The target is an HhH-GPD domain-containing protein from Archaea.

Target sequence: MVEKYNGDLNKILNLPYDEAKGKLTTIKGIGPKTADVLLMAIKGEQVLPIDVHIFRIMRRLGIANEKDNYETLRAKLESEIPPAQRTKTHLILIEFGRQICREQNPKCEECPIKGYCKVRRDDMQTLSTFTSSHRL

Starting nanobody, numbered sequentially along the chain: EVQLVESGGGLVQPGGSLRLSCTASGMIDNIILMGWYRQAPGNQRELAATILNNGLTSYADSVKGRFTISRDKNTVYLQMNSLKPEDTAVYYCHLFAFDDGGVLQRYWGQGTQVTVSS

Computed backbone of the complex, before any changes:
């Protein structure tokens, strides 16, 4: 890696997104999420990296199922979120997961999207709200 | 919690040299990338140099050949040679590292002033 690129990270970063990501993920300690965060932050790639908070939120909402992995969930979210909004959405969802949709003791009564949540048990609203979740 | 401490800025004549340093403290096992951004008055903050955890480096075209980034554990250095008035800016150390909750975060130093003036 280092010898092949003569020590120059720009030779990787200036590749098209898919190629740059493929090269970055061969580096020890850099997986797909880390590569996407780096490309988003340094190159301005309009990608929506999926962290543990976002995965948890999407499972609770019923958008992610047990067959989803990092890449399939990222693709699902990107299909619904315009490129220009992806970086901000990534950051907002992480903060939402830290403050409201927490791993333990989630603040569901304060949740601004509780009407869309599969885990939320409101018999009169849950099924109709869940079928509308594609608008997230 | 990660904190960044920068040093090495100052006033220098054109053609001179400065060496910036930045030490990261706190939970620092998983630093993926360290580097330097700079911001001249009235301009946007721009990347000057960065070094990845495997030693790969990236330089802005405006500093390539004059600046050298290096890393020793939790400390990143920027050797700035052949300084020009255009290099005058506040230089910000930055890094990407995992926080205690496993989230990859970007951290910034407070900045150090570099002034190149005759």
């Amino acid at each position: 890696m280092v010898e092949k690129y003569n020590g120059d990270l720009n030779k990787i970063l200036n590749l098209p997104y898919d190629e740059a990501k493929g090269k970055l993920t061969t580096i020890k300690g850099i997986g797909p999420k880390t590569a996407d965060v780096l490309l988003m932050a340094i190159k301005g790639e309009q990608v929506l990296p999926i962290d543990v908070h976002i995965f948890r939120i999407m499972r609770r909402l019923g958008i992610a199922n047990e067959k989803d992995n990092y890449e399939t969930l990222r693709a699902k979210l990107e299909s619904e979120i315009p490129p220009a909004q992806r970086t901000k959405t990534h950051l907002i969802l992480i903060e939402f997961g830290r403050q409201i949709c927490r791993e333990q003791n989630p603040k569901c009564e304060e949740c601004p999207i509780k009407g869309y949540c599969k885990v939320r048990r409101d018999d009169m609203q849950t099924l109709s709200t869940f079928t509308s979740s594609h608008r997230l | 919690e990660v904190q960044l401490v920068e040093s090495g800025g100052g006033l220098v004549q054109p053609g001179g040299s400065l060496r910036l340093s930045c030490t990261a403290s706190g939970m620092i096992d998983n630093i993926i990338l360290m580097g330097w951004y700079r911001q001249a008055p009235g301009n946007q903050r721009e990347l000057a140099a960065t070094i990845l955890n495997n030693g790969l480096t990236s330089y802005a075209d405006s500093v390539k050949g004059r600046f050298t980034i290096s890393r020793d554990k939790n400390t990143v250095y920027l050797q700035m040679n052949s300084l020009k008035p255009e290099d005058t800016a506040v230089y910000y150390c930055h890094l990407f590292a995992f926080d205690d909750g496993g989230v990859l975060q970007r951290y910034w130093g407070q900045g150090t002033q570099v002034t190149v003036s005759s």

All structures and outcomes here are computed predictions, not measurements.

## Mutant 1: CDR3

Q: Is complex formation predicted to be favoured or disfavoured by F96Y/V103G?

A: Favoured. Y96 keeps phenylalanine's contacts with target V37 and A41, trades L38 for M40, and hydrogen-bonds to H90, plausibly through its added hydroxyl. Binder position 103 only grazes the target before and after. Neither mutation is tested alone, and both enter the parent sequence.

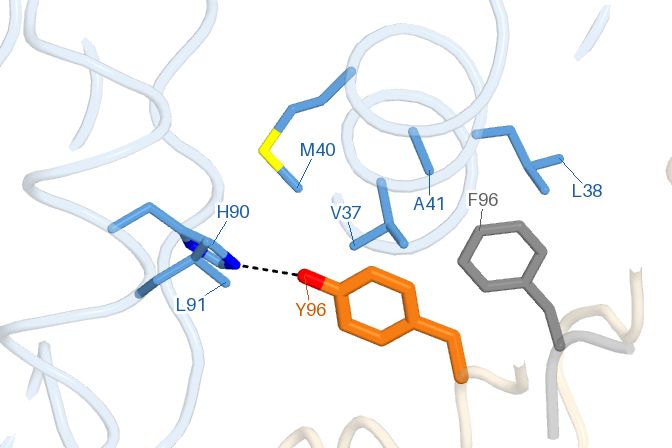
F96Y near target V37, M40, A41 and H90, with the old side chain gray, the new one orange and target residues blue. In every panel, a dashed line is a polar contact in that particular model; the text goes by what most predictions agree on, which may be fewer bonds.

## Mutant 2: CDR2 and CDR3

Q: How does L56D/G101R stack up against the parent sequence on predicted binding?

A: Far behind it. No reliable binding arrangement emerges. Binder L56 had rested against target V2, G7 and L9, a nonpolar patch likely to suit a charged aspartate poorly. Arginine also adds bulk where glycine only brushed target V52.

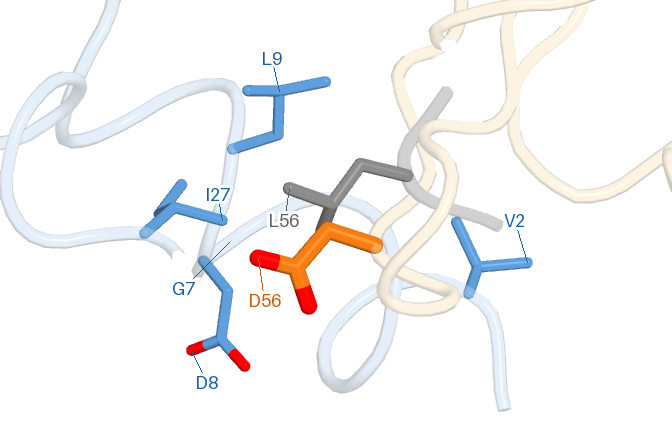
L56D beside target V2, G7 and L9.

## Mutant 3: CDR2 and CDR3

Q: What happens to predicted binding when the binder carries T50S/G101R?

A: It deteriorates. Serine lacks threonine's methyl group, which may explain its fainter contact with target I42. R101 finds no lasting partner, and binder Y96 loses its hydrogen bond to target H90.

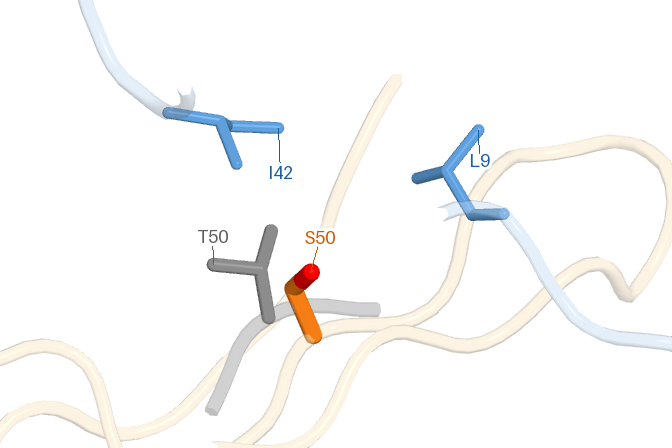
T50S beside target L9 and I42.

## Mutant 4: CDR3

Q: Does Y96W/L104F favour or disfavour the modelled complex?

A: It strongly disfavours it, leaving no dependable pose. In the parent sequence, Y96 and L104 both lean on target V37, and the L104 backbone hydrogen-bonds to target D51 and R98. Enlarging both side chains may overcrowd this surface.

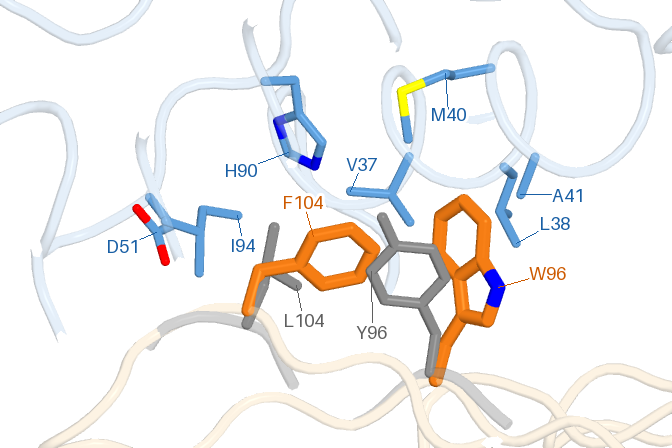
Y96W/L104F laid onto the earlier design's pose, near target V37, D51, H90 and I94.

## Mutant 5: CDR2 and CDR3

Q: Where does L56S/D99T stand against the parent sequence on expected binding?

A: Far behind, with no trustworthy placement on the target. Serine removes most of the leucine that covered target V2, G7 and L9, while neutral threonine cannot replace D99's salt bridge to target R98. Either loss could be responsible.

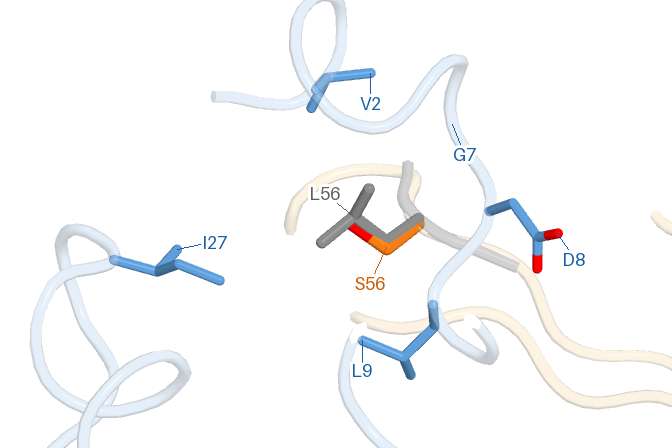
L56S laid onto the earlier design's pose, near target V2, G7 and L9.

## Mutant 6: CDR3

Q: What is binding expected to do with F98D/Q105R?

A: It probably improves. Binder F98 lay against target K33, and aspartate now forms a salt bridge with that lysine. The binder's G102 backbone also gains hydrogen bonds to target K33 and V52. R105 touches target R98 as glutamine did, though it brings like charges together. The salt bridge is a plausible but unisolated cause, and both mutations join the parent sequence.

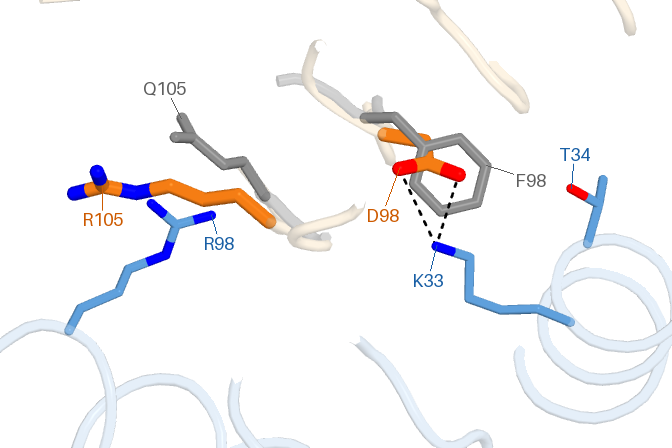
F98D/Q105R near target K33, T34 and R98.

## Mutant 7: CDR3

Q: Is the computed complex favoured or disfavoured by L104T/R106P?

A: Disfavoured. T104 hydrogen-bonds to target K33 and still touches V37, but loses leucine's backbone hydrogen bond to target R98. P106 keeps arginine's contact with target L91. Binder Y96 and G102 also lose their hydrogen bonds, suggesting that the smaller threonine or the rigid proline unsettles the loop.

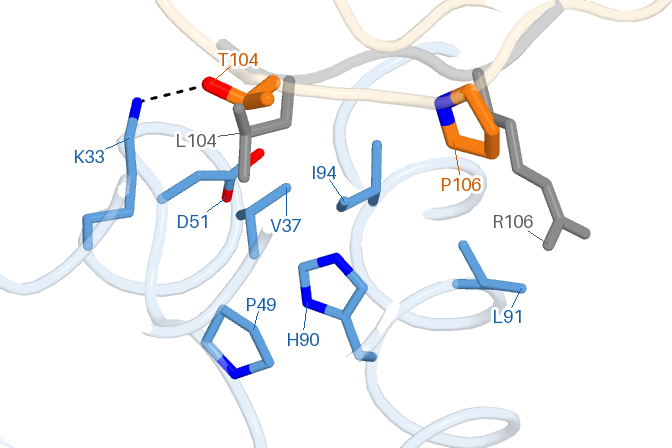
L104T/R106P near target K33, V37, D51 and L91.

## Mutant 8: CDR1 and CDR2

Q: How does I32L/L56F compare with the parent sequence on predicted binding?

A: It falls behind. I32 touched target T34, V37 and L38, whereas the differently branched leucine reaches only V37. F56 keeps the contacts with target V2, G7 and L9, but nearby binder S58 loses L9. Shape may matter as much as hydrophobicity.

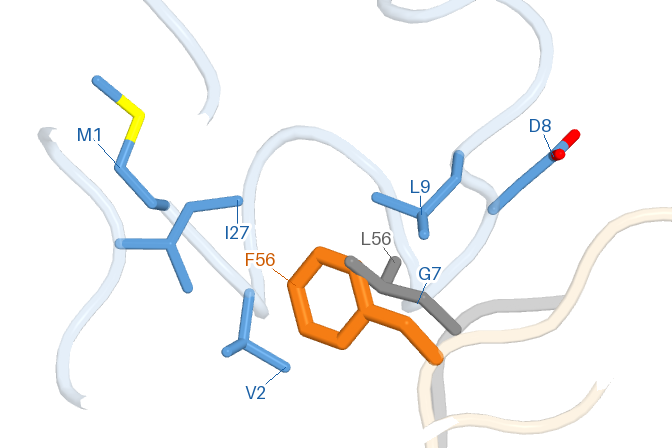
L56F beside target V2, G7 and L9.

## Mutant 9: CDR1 and CDR3

Q: What happens to modelled binding with I32P/G101E?

A: It deteriorates. P32 keeps target T34 but exchanges V37 and L38 for I30. Unlike glycine, E101 hydrogen-bonds to target H53, but it also approaches the like-charged target E103. Binder L47 and T50 lose target I42, hinting at a shifted pose.

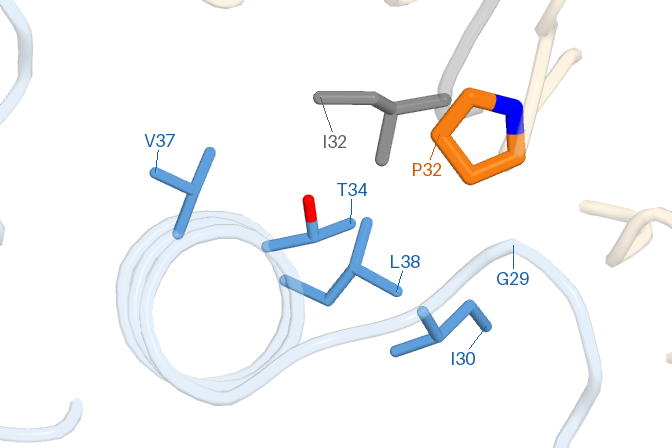
I32P near target I30, T34, V37 and L38.

## Mutant 10: CDR2 and CDR3

Q: Is complex formation expected to be favoured or disfavoured by L56P/R106L?

A: Disfavoured. P56 retains target L9 but loses V2 and G7, and binder S58 slips off L9. L106 touches target L91 as arginine did, so the contacts point more toward poorer coverage by CDR2.

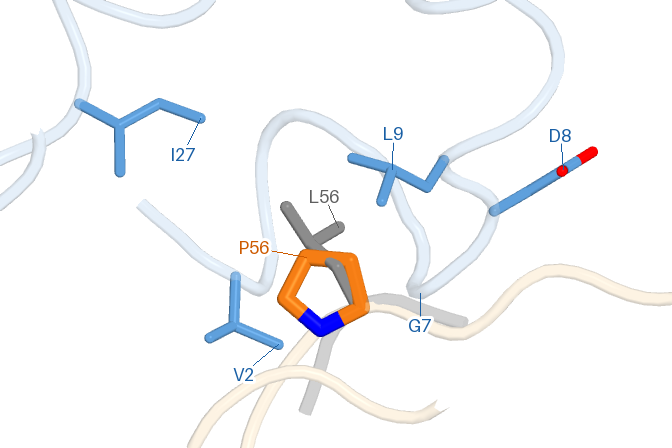
L56P beside target V2, G7 and L9.

## Mutant 11: CDR3

Q: How does G103K/R106K stack up against the parent sequence on computed binding?

A: Roughly level, and the parent sequence stays. Where glycine made only faint contact, K103 rests against target V52 and H53 and forms a salt bridge with target E103. K106 has less contact with target L91 than arginine did. The effects may cancel, or both may be small.

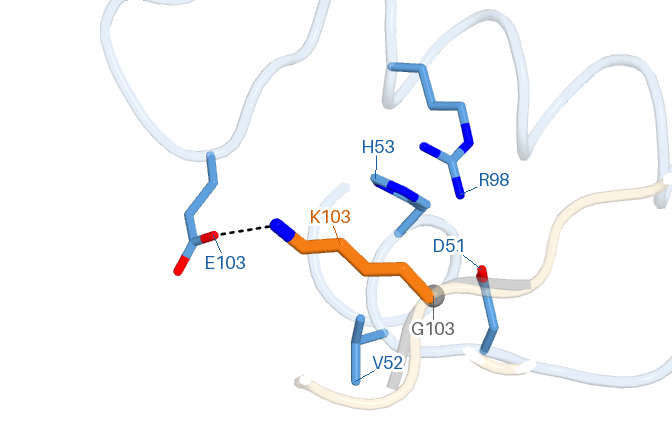
G103K near target V52, H53 and E103.

## Mutant 12: CDR1 and CDR3

Q: What becomes of predicted binding with I32L/G101L?

A: It deteriorates sharply. L32 again loses target L38. L101 gains contact with target H53, but binder G102 loses its hydrogen bond to target K33. Arginine, glutamate and leucine at 101 all appear in poorer mutants, so the loop may need glycine's flexibility, although each came with another mutation.

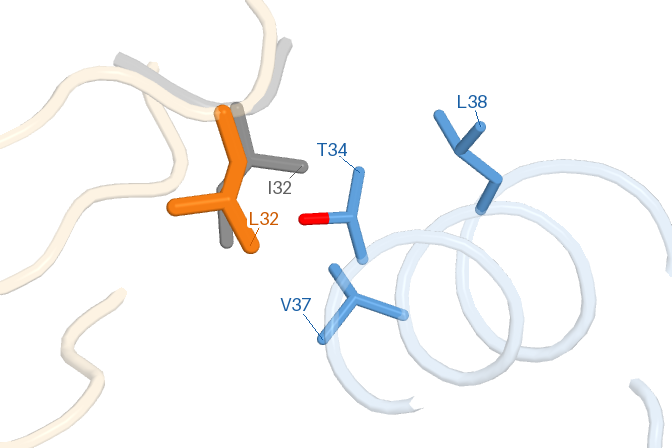
I32L beside target T34, V37 and L38.

## Mutant 13: CDR2 and CDR3

Q: Does L56V/R105Q favour or disfavour the predicted complex?

A: It strongly disfavours it. The shorter V56 reaches target L9 but no longer V2 or G7, and binder I32 loses target L38. Q105 replaces the like-charge encounter with a hydrogen bond to target R98, which looks helpful on its own. Lost nonpolar contact may outweigh that, though the contacts hardly explain so large a drop.

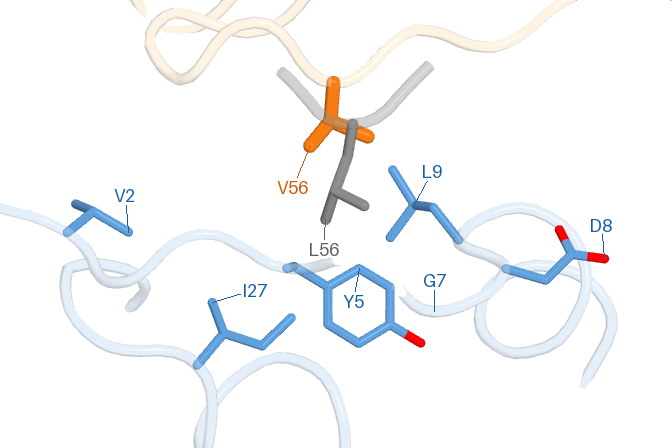
L56V beside target V2, G7 and L9.

## Mutant 14: CDR3

Q: Where does Y96E/G102A stand against the parent sequence on modelled binding?

A: Far behind. E96 only skims target V37 and A41, giving up tyrosine's packing and its hydrogen bond to H90. A102 loses the backbone hydrogen bonds to target K33 and V52, perhaps because alanine cannot bend as glycine does. Binder D99's salt bridge to target R98 also disappears.

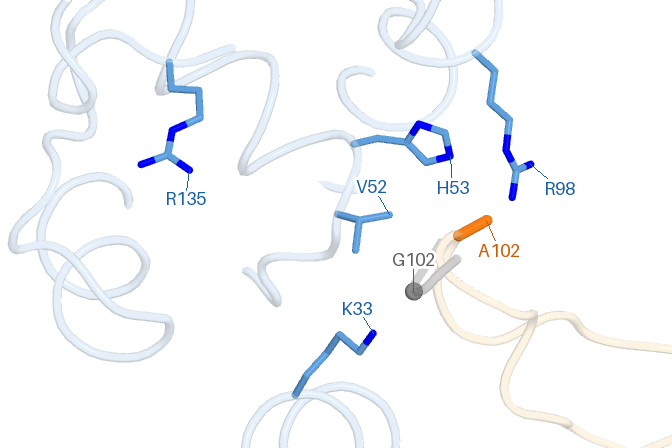
G102A near target K33, V52, H53 and R98.

## Mutant 15: CDR1 and CDR3

Q: What happens to expected binding when the binder carries L33Y/D98Y?

A: It probably improves. Binder Y33 keeps leucine's contact with target L38 and trades I42 for A41. Y98 gives up the salt bridge, instead lying against target K33 and hydrogen-bonding to T34. Aromatic packing may compensate for the lost charge pair and for hydrogen bonds lost by binder Y37 and G102. Both mutations are kept, with their separate contributions unknown.

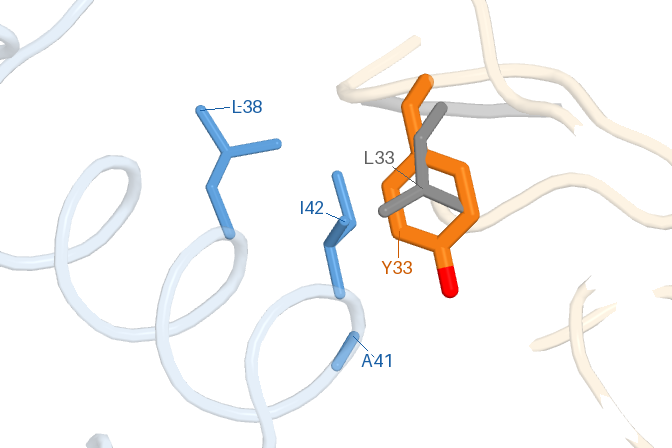
L33Y beside target L38, A41 and I42.

## What the target wants

The best design overall carries L33Y/F96Y/F98Y/V103G/Q105R. It has a confidently modelled interface and is predicted to bind far better than the starting nanobody.

Final sequence: EVQLVESGGGLVQPGGSLRLSCTASGMIDNIIYMGWYRQAPGNQRELAATILNNGLTSYADSVKGRFTISRDKNTVYLQMNSLKPEDTAVYYCHLYAYDDGGGLRRYWGQGTQVTVSS

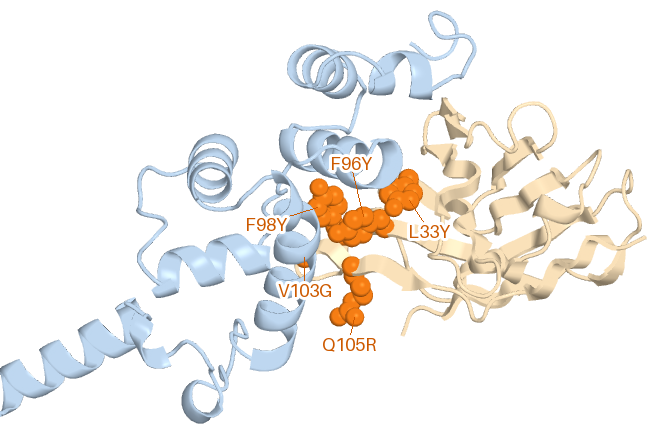
The whole final complex, with the target pale blue, the binder pale orange and side chains that differ from the start as orange spheres.

Because mutations came in pairs, single-position preferences are inferences. The predictions favour well-fitted nonpolar side chains: binder L56 against target V2, G7 and L9, binder I32 and Y33 along the T34 to A41 stretch of target helix, and binder L47 and T50 against target I42. Binder T57 anchors CDR2 through backbone hydrogen bonds to target G7 and L9.

In CDR3, they favour tyrosines that both pack and hydrogen-bond, with Y96 at target V37 and H90, and Y98 at target K33 and T34. They also favour an acidic D99 opposite target R98, L104 against target V37, and glycines at 101 and 102. Binder position 103 appears more tolerant.

The predictions argue against replacing L56 or I32, even with similar hydrophobic residues, against tryptophan or glutamate at 96, and against adding side chains at 101 or 102.